The target is a putative two-component regulator from Campylobacter sputorum.

Target sequence: MSLNEHKLLWLFIHNIDKIVSYDMINEYVYFGKDTQKSSIHNAITRLKKSLGDIDIINIPSIGYTLKKYKE

Starting nanobody, numbered sequentially along the chain: QVQLQESGGGLVQAGGSLRLSCAASGGISSRYMVGWFRQAPGKEREFVAASFWGRGMTYYADSVRGRFTISRDNAKNTVYLEMNSLKPEDTAVYYCAAARIDDDSDDPDSTWDFWGQGTQVTVSS

Predicted complex (target, then binder):
Amino acid sequence: MSLNEHKLLWLFIHNIDKIVSYDMINEYVYFGKDTQKSSIHNAITRLKKSLGDIDIINIPSIGYTLKKYKE
Amino acid sequence: QVQLQESGGGLVQAGGSLRLSCAASGGISSRYMVGWFRQAPGKEREFVAASFWGRGMTYYADSVRGRFTISRDNAKNTVYLEMNSLKPEDTAVYYCAAARIDDDSDDPDSTWDFWGQGTQVTVSS
């Protein structure tokens, strides 16, 4: 798991059931750089592969959320 | 075409409650997320709440979590936003919007393509 994937995981587990916005991801994971949404999507996809059945859901244009339990 | 029409806005005192309705028509399906946005005068439009049309998963902005509830009536093709413990800062035009989610994936190209006309909510102190 890469450094950026580790930072993403930390950000999500400290914000379970909350929205992790694209701005939050840019600030925490990418040091304030305006990172392309496709790059963020790819990082989240790799994180999900590393962790198995984890429920990270895209909220279009807004960001992502990690749900505590699958519904 | 997906069409959305909001209703239920109005004037309410702080601490009060309102329920907004968003009637959907024109081919909305389980591949859609339906949500609420709001825009106060002089501010950018902000996300409030969302739900998948065909699923029970819901999402809320932190500012409204615990006070607002999004729900759905499939028989009426209608999404509701139940707003409780209203504050003056909740004053805004509230918009219903729909976004296509192609396969329930983390697709970053999904967008909110369909919008209602908006309904005014005013919370007086």

All the structures and binding changes described here were predicted by a computational model, and none was measured in an experiment.

Round 1 combined F52V in the nanobody's CDR2 with P108W and W112H in CDR3, and the variant was predicted to bind worse than the starting design. Neither could be placed reliably on the target, so no contact explained the difference. The starting design remained the template.

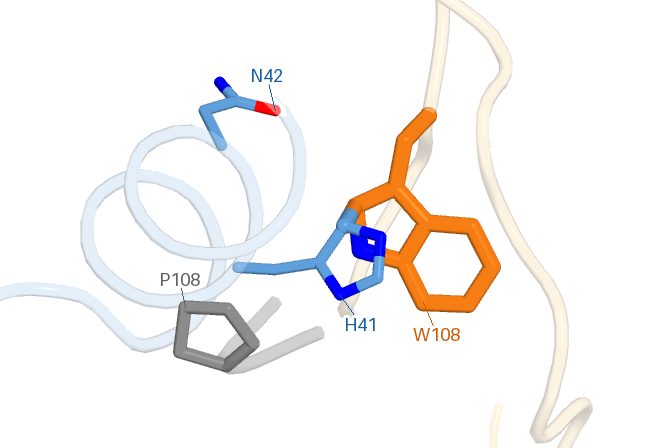
P108W near target H41 and N42, with the old binder laid onto the new pose; old side chains are gray, new ones orange and target residues blue. These views use one predicted model apiece and draw its polar contacts as dashes; only those that persist from model to model count as bonds in the text.

Round 2 tried D106H in CDR3, and the predicted effect was negative. An imidazole ring replaced a negative charge, but the binding pose stayed uncertain and offered no explanation.

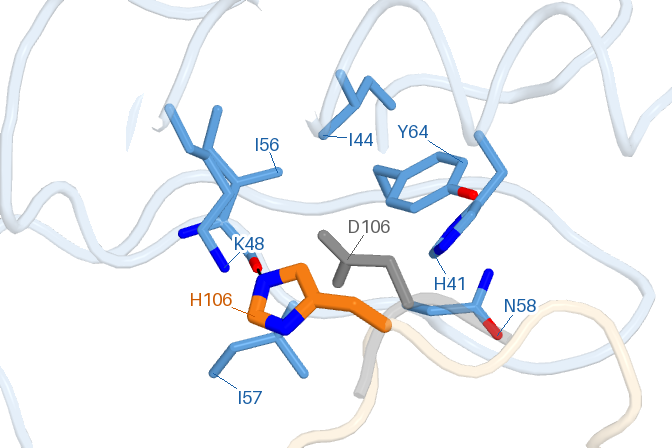
D106H with nearby target residues, including H41, N58 and Y64.

T111Y, in round 3, was computed to be unfavorable. The large aromatic side chain gave CDR3 more surface to pack with, yet the model still found no convincing way to dock it.

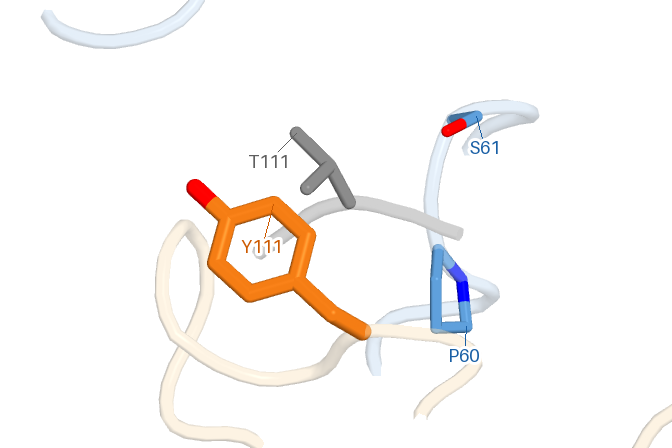
T111Y beside target P60 and S61.

Round 4 made three CDR3 substitutions, D106Y, S110T and T111W, which left the nanobody less likely to bind, by the model. Once again, added bulk produced no dependable pose, and the template was unchanged.

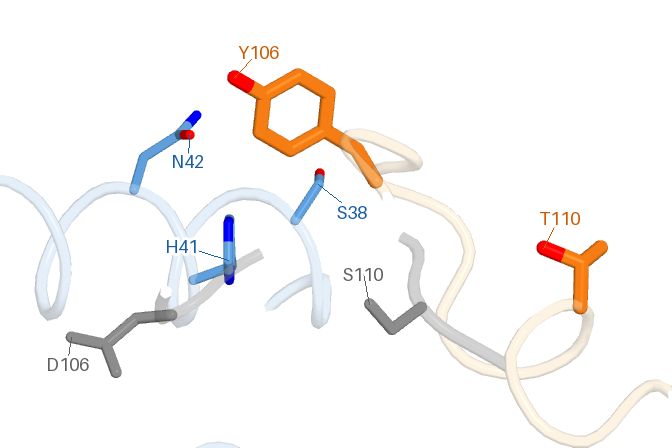
D106Y and S110T with target S38, H41 and N42, the old binder laid onto the new pose.

Round 5 tried S105N in CDR3, and the variant was predicted to bind better. A well-defined pose now appeared, with the nanobody's N105 packing against target N58 and hydrogen bonding to its backbone. Asparagine reaches farther than serine, and its amide can both donate and accept hydrogen bonds, which probably suited this target strand. The variant became the template.

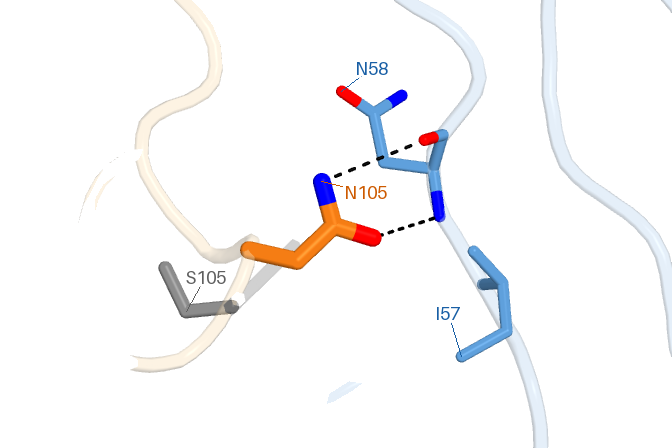
S105N next to target I57 and N58.

In round 6, T58V in CDR2 joined A99L and I101A in CDR3, and the predicted effect was strongly negative. In the template, the backbone of nanobody T58 had hydrogen bonded to target K67, while A99 and I101 rested against target P60. The variant had no reliable pose. Leucine may have crowded the proline, or alanine left a gap, but the three changes could not be separated.

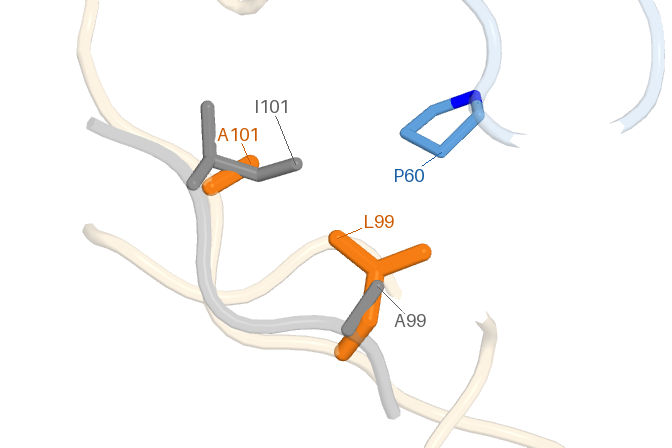
A99L and I101A around target P60.

Y59F in CDR2, the substitution in round 7, was computed to be highly favorable. Both the old and new rings lay against target I57, I59, T65 and K67, so a change of partners did not explain it. The likely reason was the missing hydroxyl: burying a polar group without a good partner is costly, and this patch is largely hydrophobic. F59 was carried into the template.

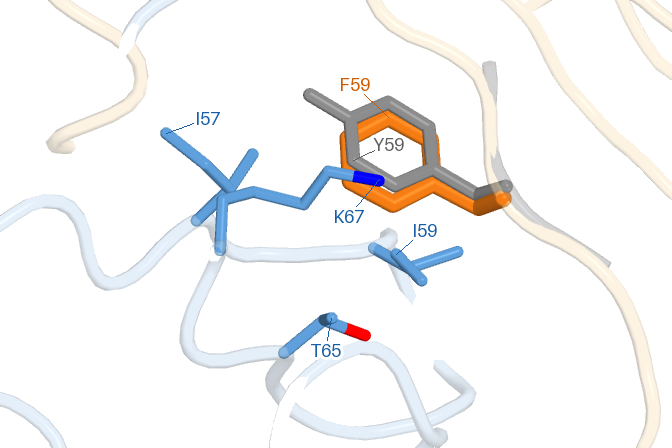
Y59F against target I57, I59, T65 and K67.

Round 8 tested D106T, which was inferior by the score. The nanobody's backbone kept its hydrogen bond to target H41, but threonine did not pack against that histidine as aspartate had. Nanobody N105 also stopped packing on target N58, and P108 lost touch with target S38, suggesting that the branched side chain had shifted the loop.

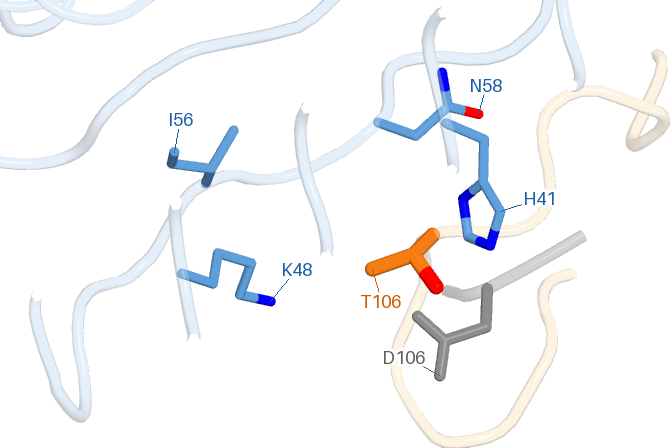
D106T with target H41, K48, I56 and N58.

With M57S in CDR2, round 9 left predicted binding essentially unchanged. Methionine had leaned on target I57, K67 and E71, whereas serine hydrogen bonded to E71 through both its backbone and its side chain. Polar bonds apparently made up for the lost packing, and the template stayed as it was.

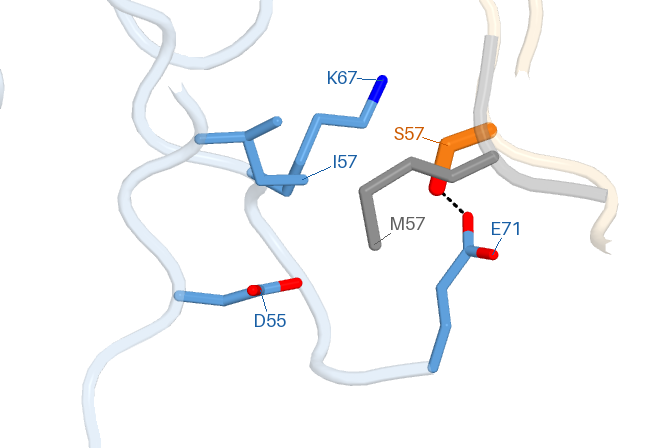
M57S near target D55, I57, K67 and E71.

Round 10 combined M57S and F59Y with S110A in CDR3, and the design was much less likely to bind, by the model. This time nanobody S57 found no lasting partner, and P108 came away from target K37. Y59 kept the ring's contacts, and A110 sat against target P60 as serine had. Given round 7, the restored hydroxyl was a plausible contributor.

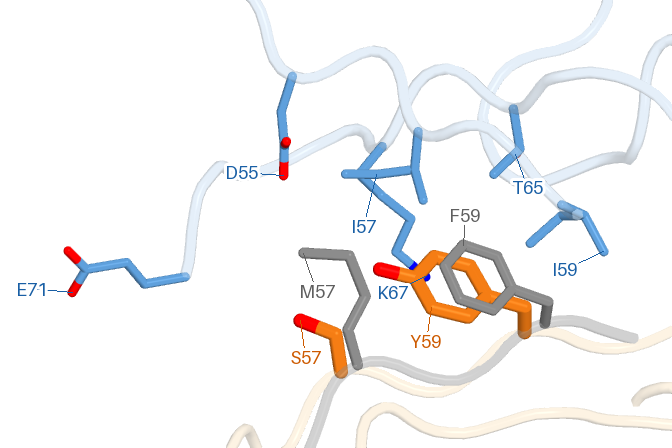
F59Y and M57S with target residues including I57, I59, K67 and E71.

Round 11 brought F59M, P108L and S110H, together computed to be very unfavorable. Nanobody M59 held on to target I59 and T65 but not I57 or K67. P108 had nestled against K37, S38 and H41 on a target helix, where leucine made no stable contact, and D106 lost its backbone bond to H41. H110 still met target P60, now joined by M33 from CDR1. Trading two rigid rings for flexible side chains may have loosened both patches.

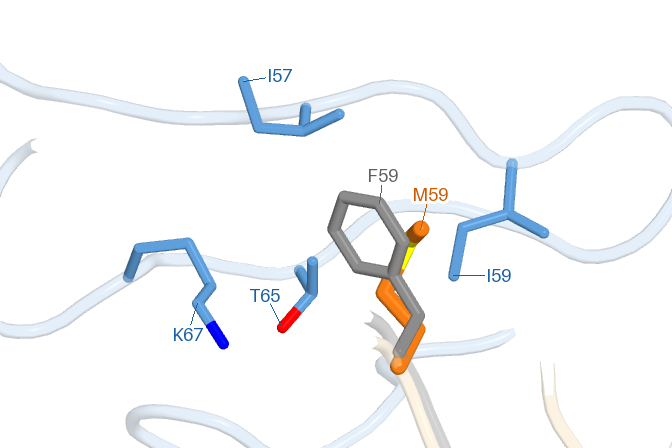
F59M beside target I57, I59, T65 and K67.

In round 12, F52R and M57S were combined with D109Y in CDR3, and the predicted effect was positive. Nanobody D109 had had no steady partner, but tyrosine packed against target K37 and S38 and hydrogen bonded to the S38 backbone. R52 gave up phenylalanine's contact with target I57, S57 traded packing for a hydrogen bond to target E71, and M33 settled against target P60. The tyrosine's hold on the helix was an attractive explanation, though D109Y was not tested alone. All three substitutions entered the template.

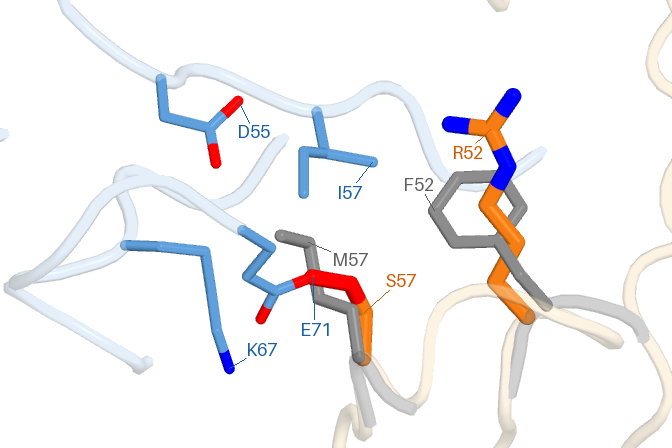
M57S and F52R with target D55, I57, K67 and E71.

R55L in CDR2 made no appreciable difference by the score in round 13 and was not kept. Arginine and leucine each only grazed target E71, so the positive charge seemed to contribute little at this edge of the interface.

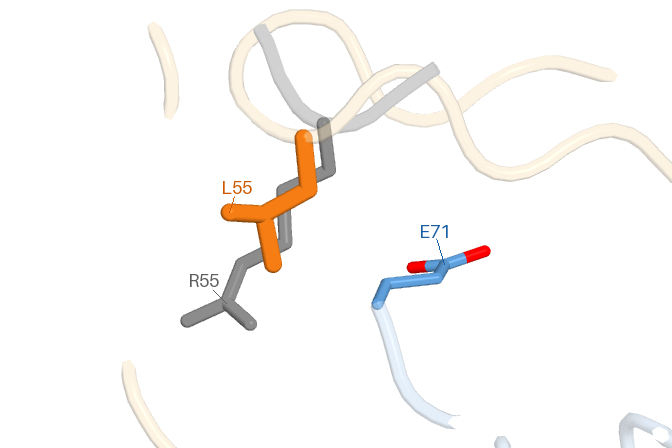
R55L near target E71.

Round 14 tried F59Q, and the variant was predicted to bind worse. Phenylalanine had covered target I57, I59 and T65, while glutamine touched only I59, and nanobody M33 slipped off target P60. A flexible polar amide was probably a poor substitute for a broad nonpolar ring.

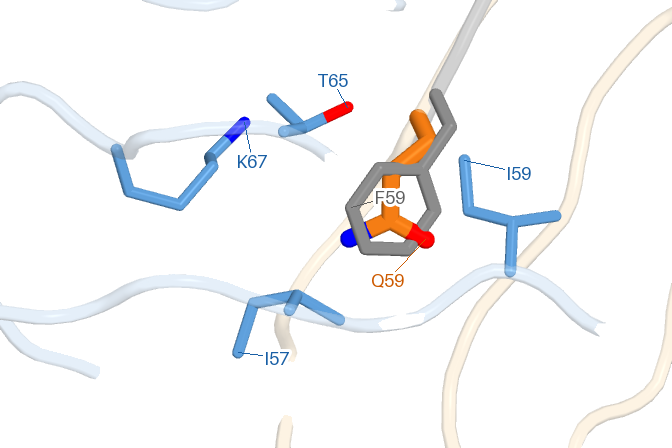
F59Q facing target I57, I59, T65 and K67.

The combination in round 15, F59I, D106E and T111I, was inferior by the score. The nanobody's new isoleucine at 59 reached target I19, I59 and T65 but missed I57, and S57 lost its bond to target E71. Where D106 had brushed target H41, glutamate packed on target N58 and bonded to its backbone. Nanobody position 111 stayed peripheral, and D62 picked up target K18. The new contacts evidently did not offset the losses.

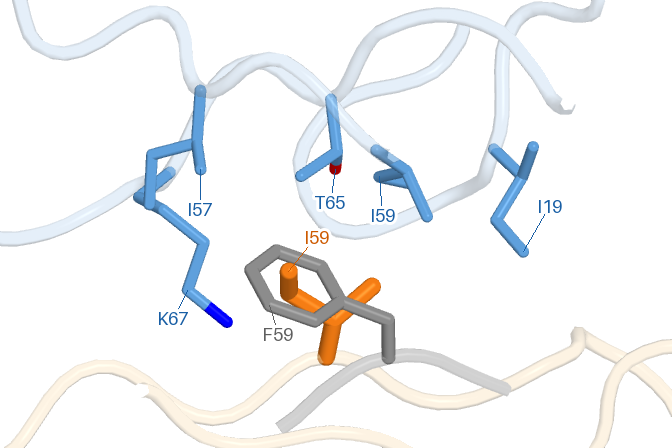
F59I among target I19, I57, I59, T65 and K67.

Round 16 applied F59Y, Y109D and S110A, and the result was predicted to bind far worse. Nanobody D109 had none of tyrosine's hold on target K37 and S38, while A110 stayed against target P60. Y59 added packing on target K67 and a hydrogen bond to target E71, and nanobody R55 formed a salt bridge with that glutamate. Losing the helix contact may have outweighed these gains, and even a bonded hydroxyl at 59 need not have repaid the cost of shedding water.

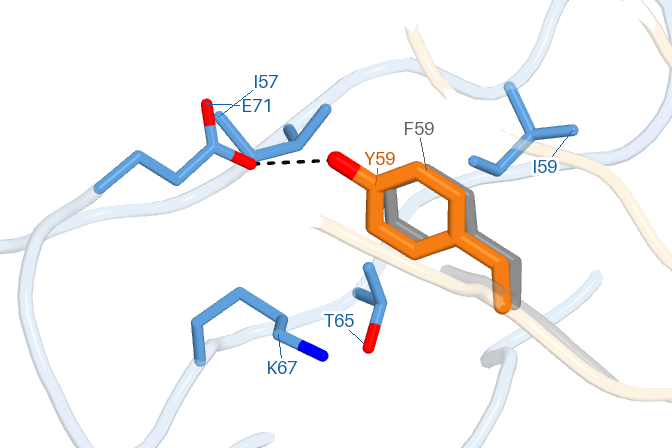
F59Y with target I57, I59, T65, K67 and E71.

F59L, I101F and P108N followed in round 17, with a sharply negative predicted effect. Nanobody L59 kept phenylalanine's partners, and F101 packed on target N58 and P60, where isoleucine had only skimmed P60. However, N108 lost proline's snug fit against target K37 and H41, N105 let go of target N58, and M33 left target P60. The larger ring at 101 or the loss of proline's stiffness could have displaced CDR3.

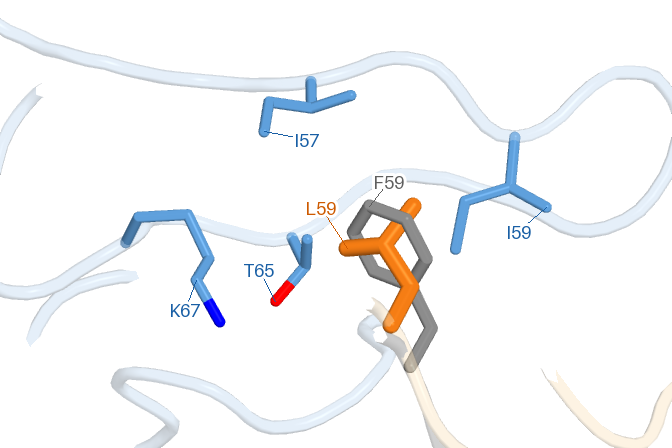
F59L against target I57, I59, T65 and K67.

Round 18 tested Y109P alone, and it was computed to be highly unfavorable. Tyrosine had gripped target K37 and S38, and with proline the model could no longer settle on a pose. This supported an anchoring role for Y109, although proline may also have distorted the loop's backbone.

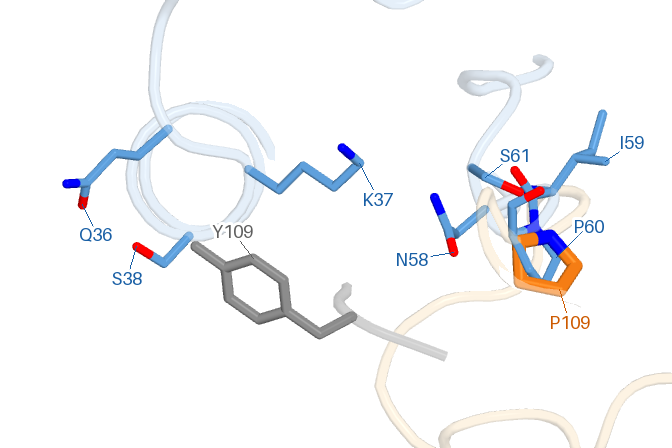
Y109P laid onto the earlier design's pose, with target residues including K37, S38 and P60.

Round 19 combined F59L, N105F and Y109A, making the nanobody far less likely to bind, by the model. Nanobody L59 missed target I57, A109 made no lasting contact, and M33 left target P60. F105 gave up asparagine's bond to target N58 and packed instead on target H41, I44, K48 and Y64, while nanobody D106 moved against N58. The new hydrophobic patch apparently could not replace what was lost.

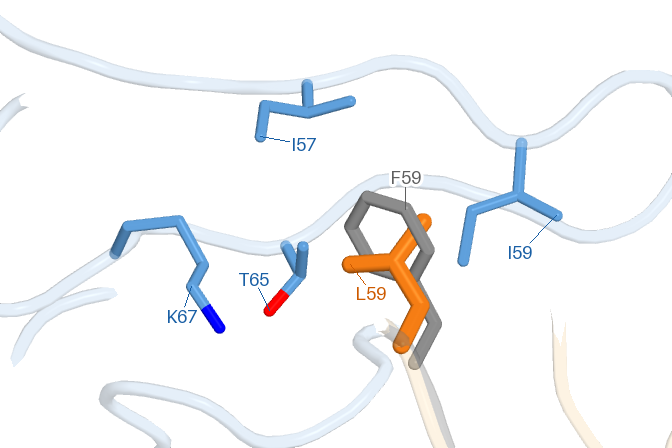
F59L next to target I57, I59, T65 and K67.

The best design overall came from round 12 and carried F52R, M57S, Y59F, S105N and D109Y. It had a confidently modelled interface and was predicted to bind far better than the starting nanobody.

Its sequence: QVQLQESGGGLVQAGGSLRLSCAASGGISSRYMVGWFRQAPGKEREFVAASRWGRGSTFYADSVRGRFTISRDNAKNTVYLEMNSLKPEDTAVYYCAAARIDDDNDDPYSTWDFWGQGTQVTVSS

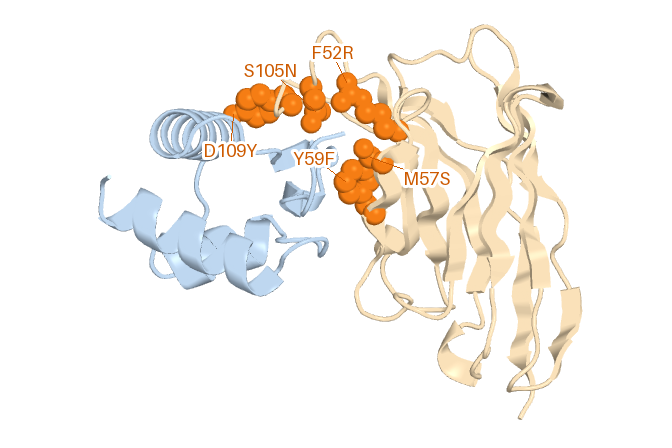
The final complex, with the target pale blue, the binder pale orange and side chains that differ from the start shown as orange spheres.

For this target, the predictions favor a nonpolar aromatic ring at nanobody position 59, covering the strand residues I57, I59 and T65 on the target. Phenylalanine outperformed tyrosine and glutamine in direct comparisons, while methionine, isoleucine and leucine appeared only in unfavorable combinations. In CDR3, they favor asparagine at 105 to bond with the target's N58 backbone, and proline at 108 followed by tyrosine at 109 to hold the target helix at K37, S38 and H41.

Around these anchors, nanobody M33, A99, S110 and W112 enclosed target P60, with W112 also bonding to its backbone, and the backbone of T58 bonded to target K67. The framework contributed too: F47 packed on target I19, I59 and I62, and R65 met target D17 and K18. Nanobody positions 55 and 57 tolerated the changes tried singly.

The predictions argue against polar groups at nanobody position 59 and against giving up N105, P108 or Y109, though the evidence for P108 came only from combined substitutions. No replacement for D106 helped either. Above all, they favor keeping the target's strands and helix engaged together, since variants that gained new contacts while loosening those anchors were consistently computed to bind worse.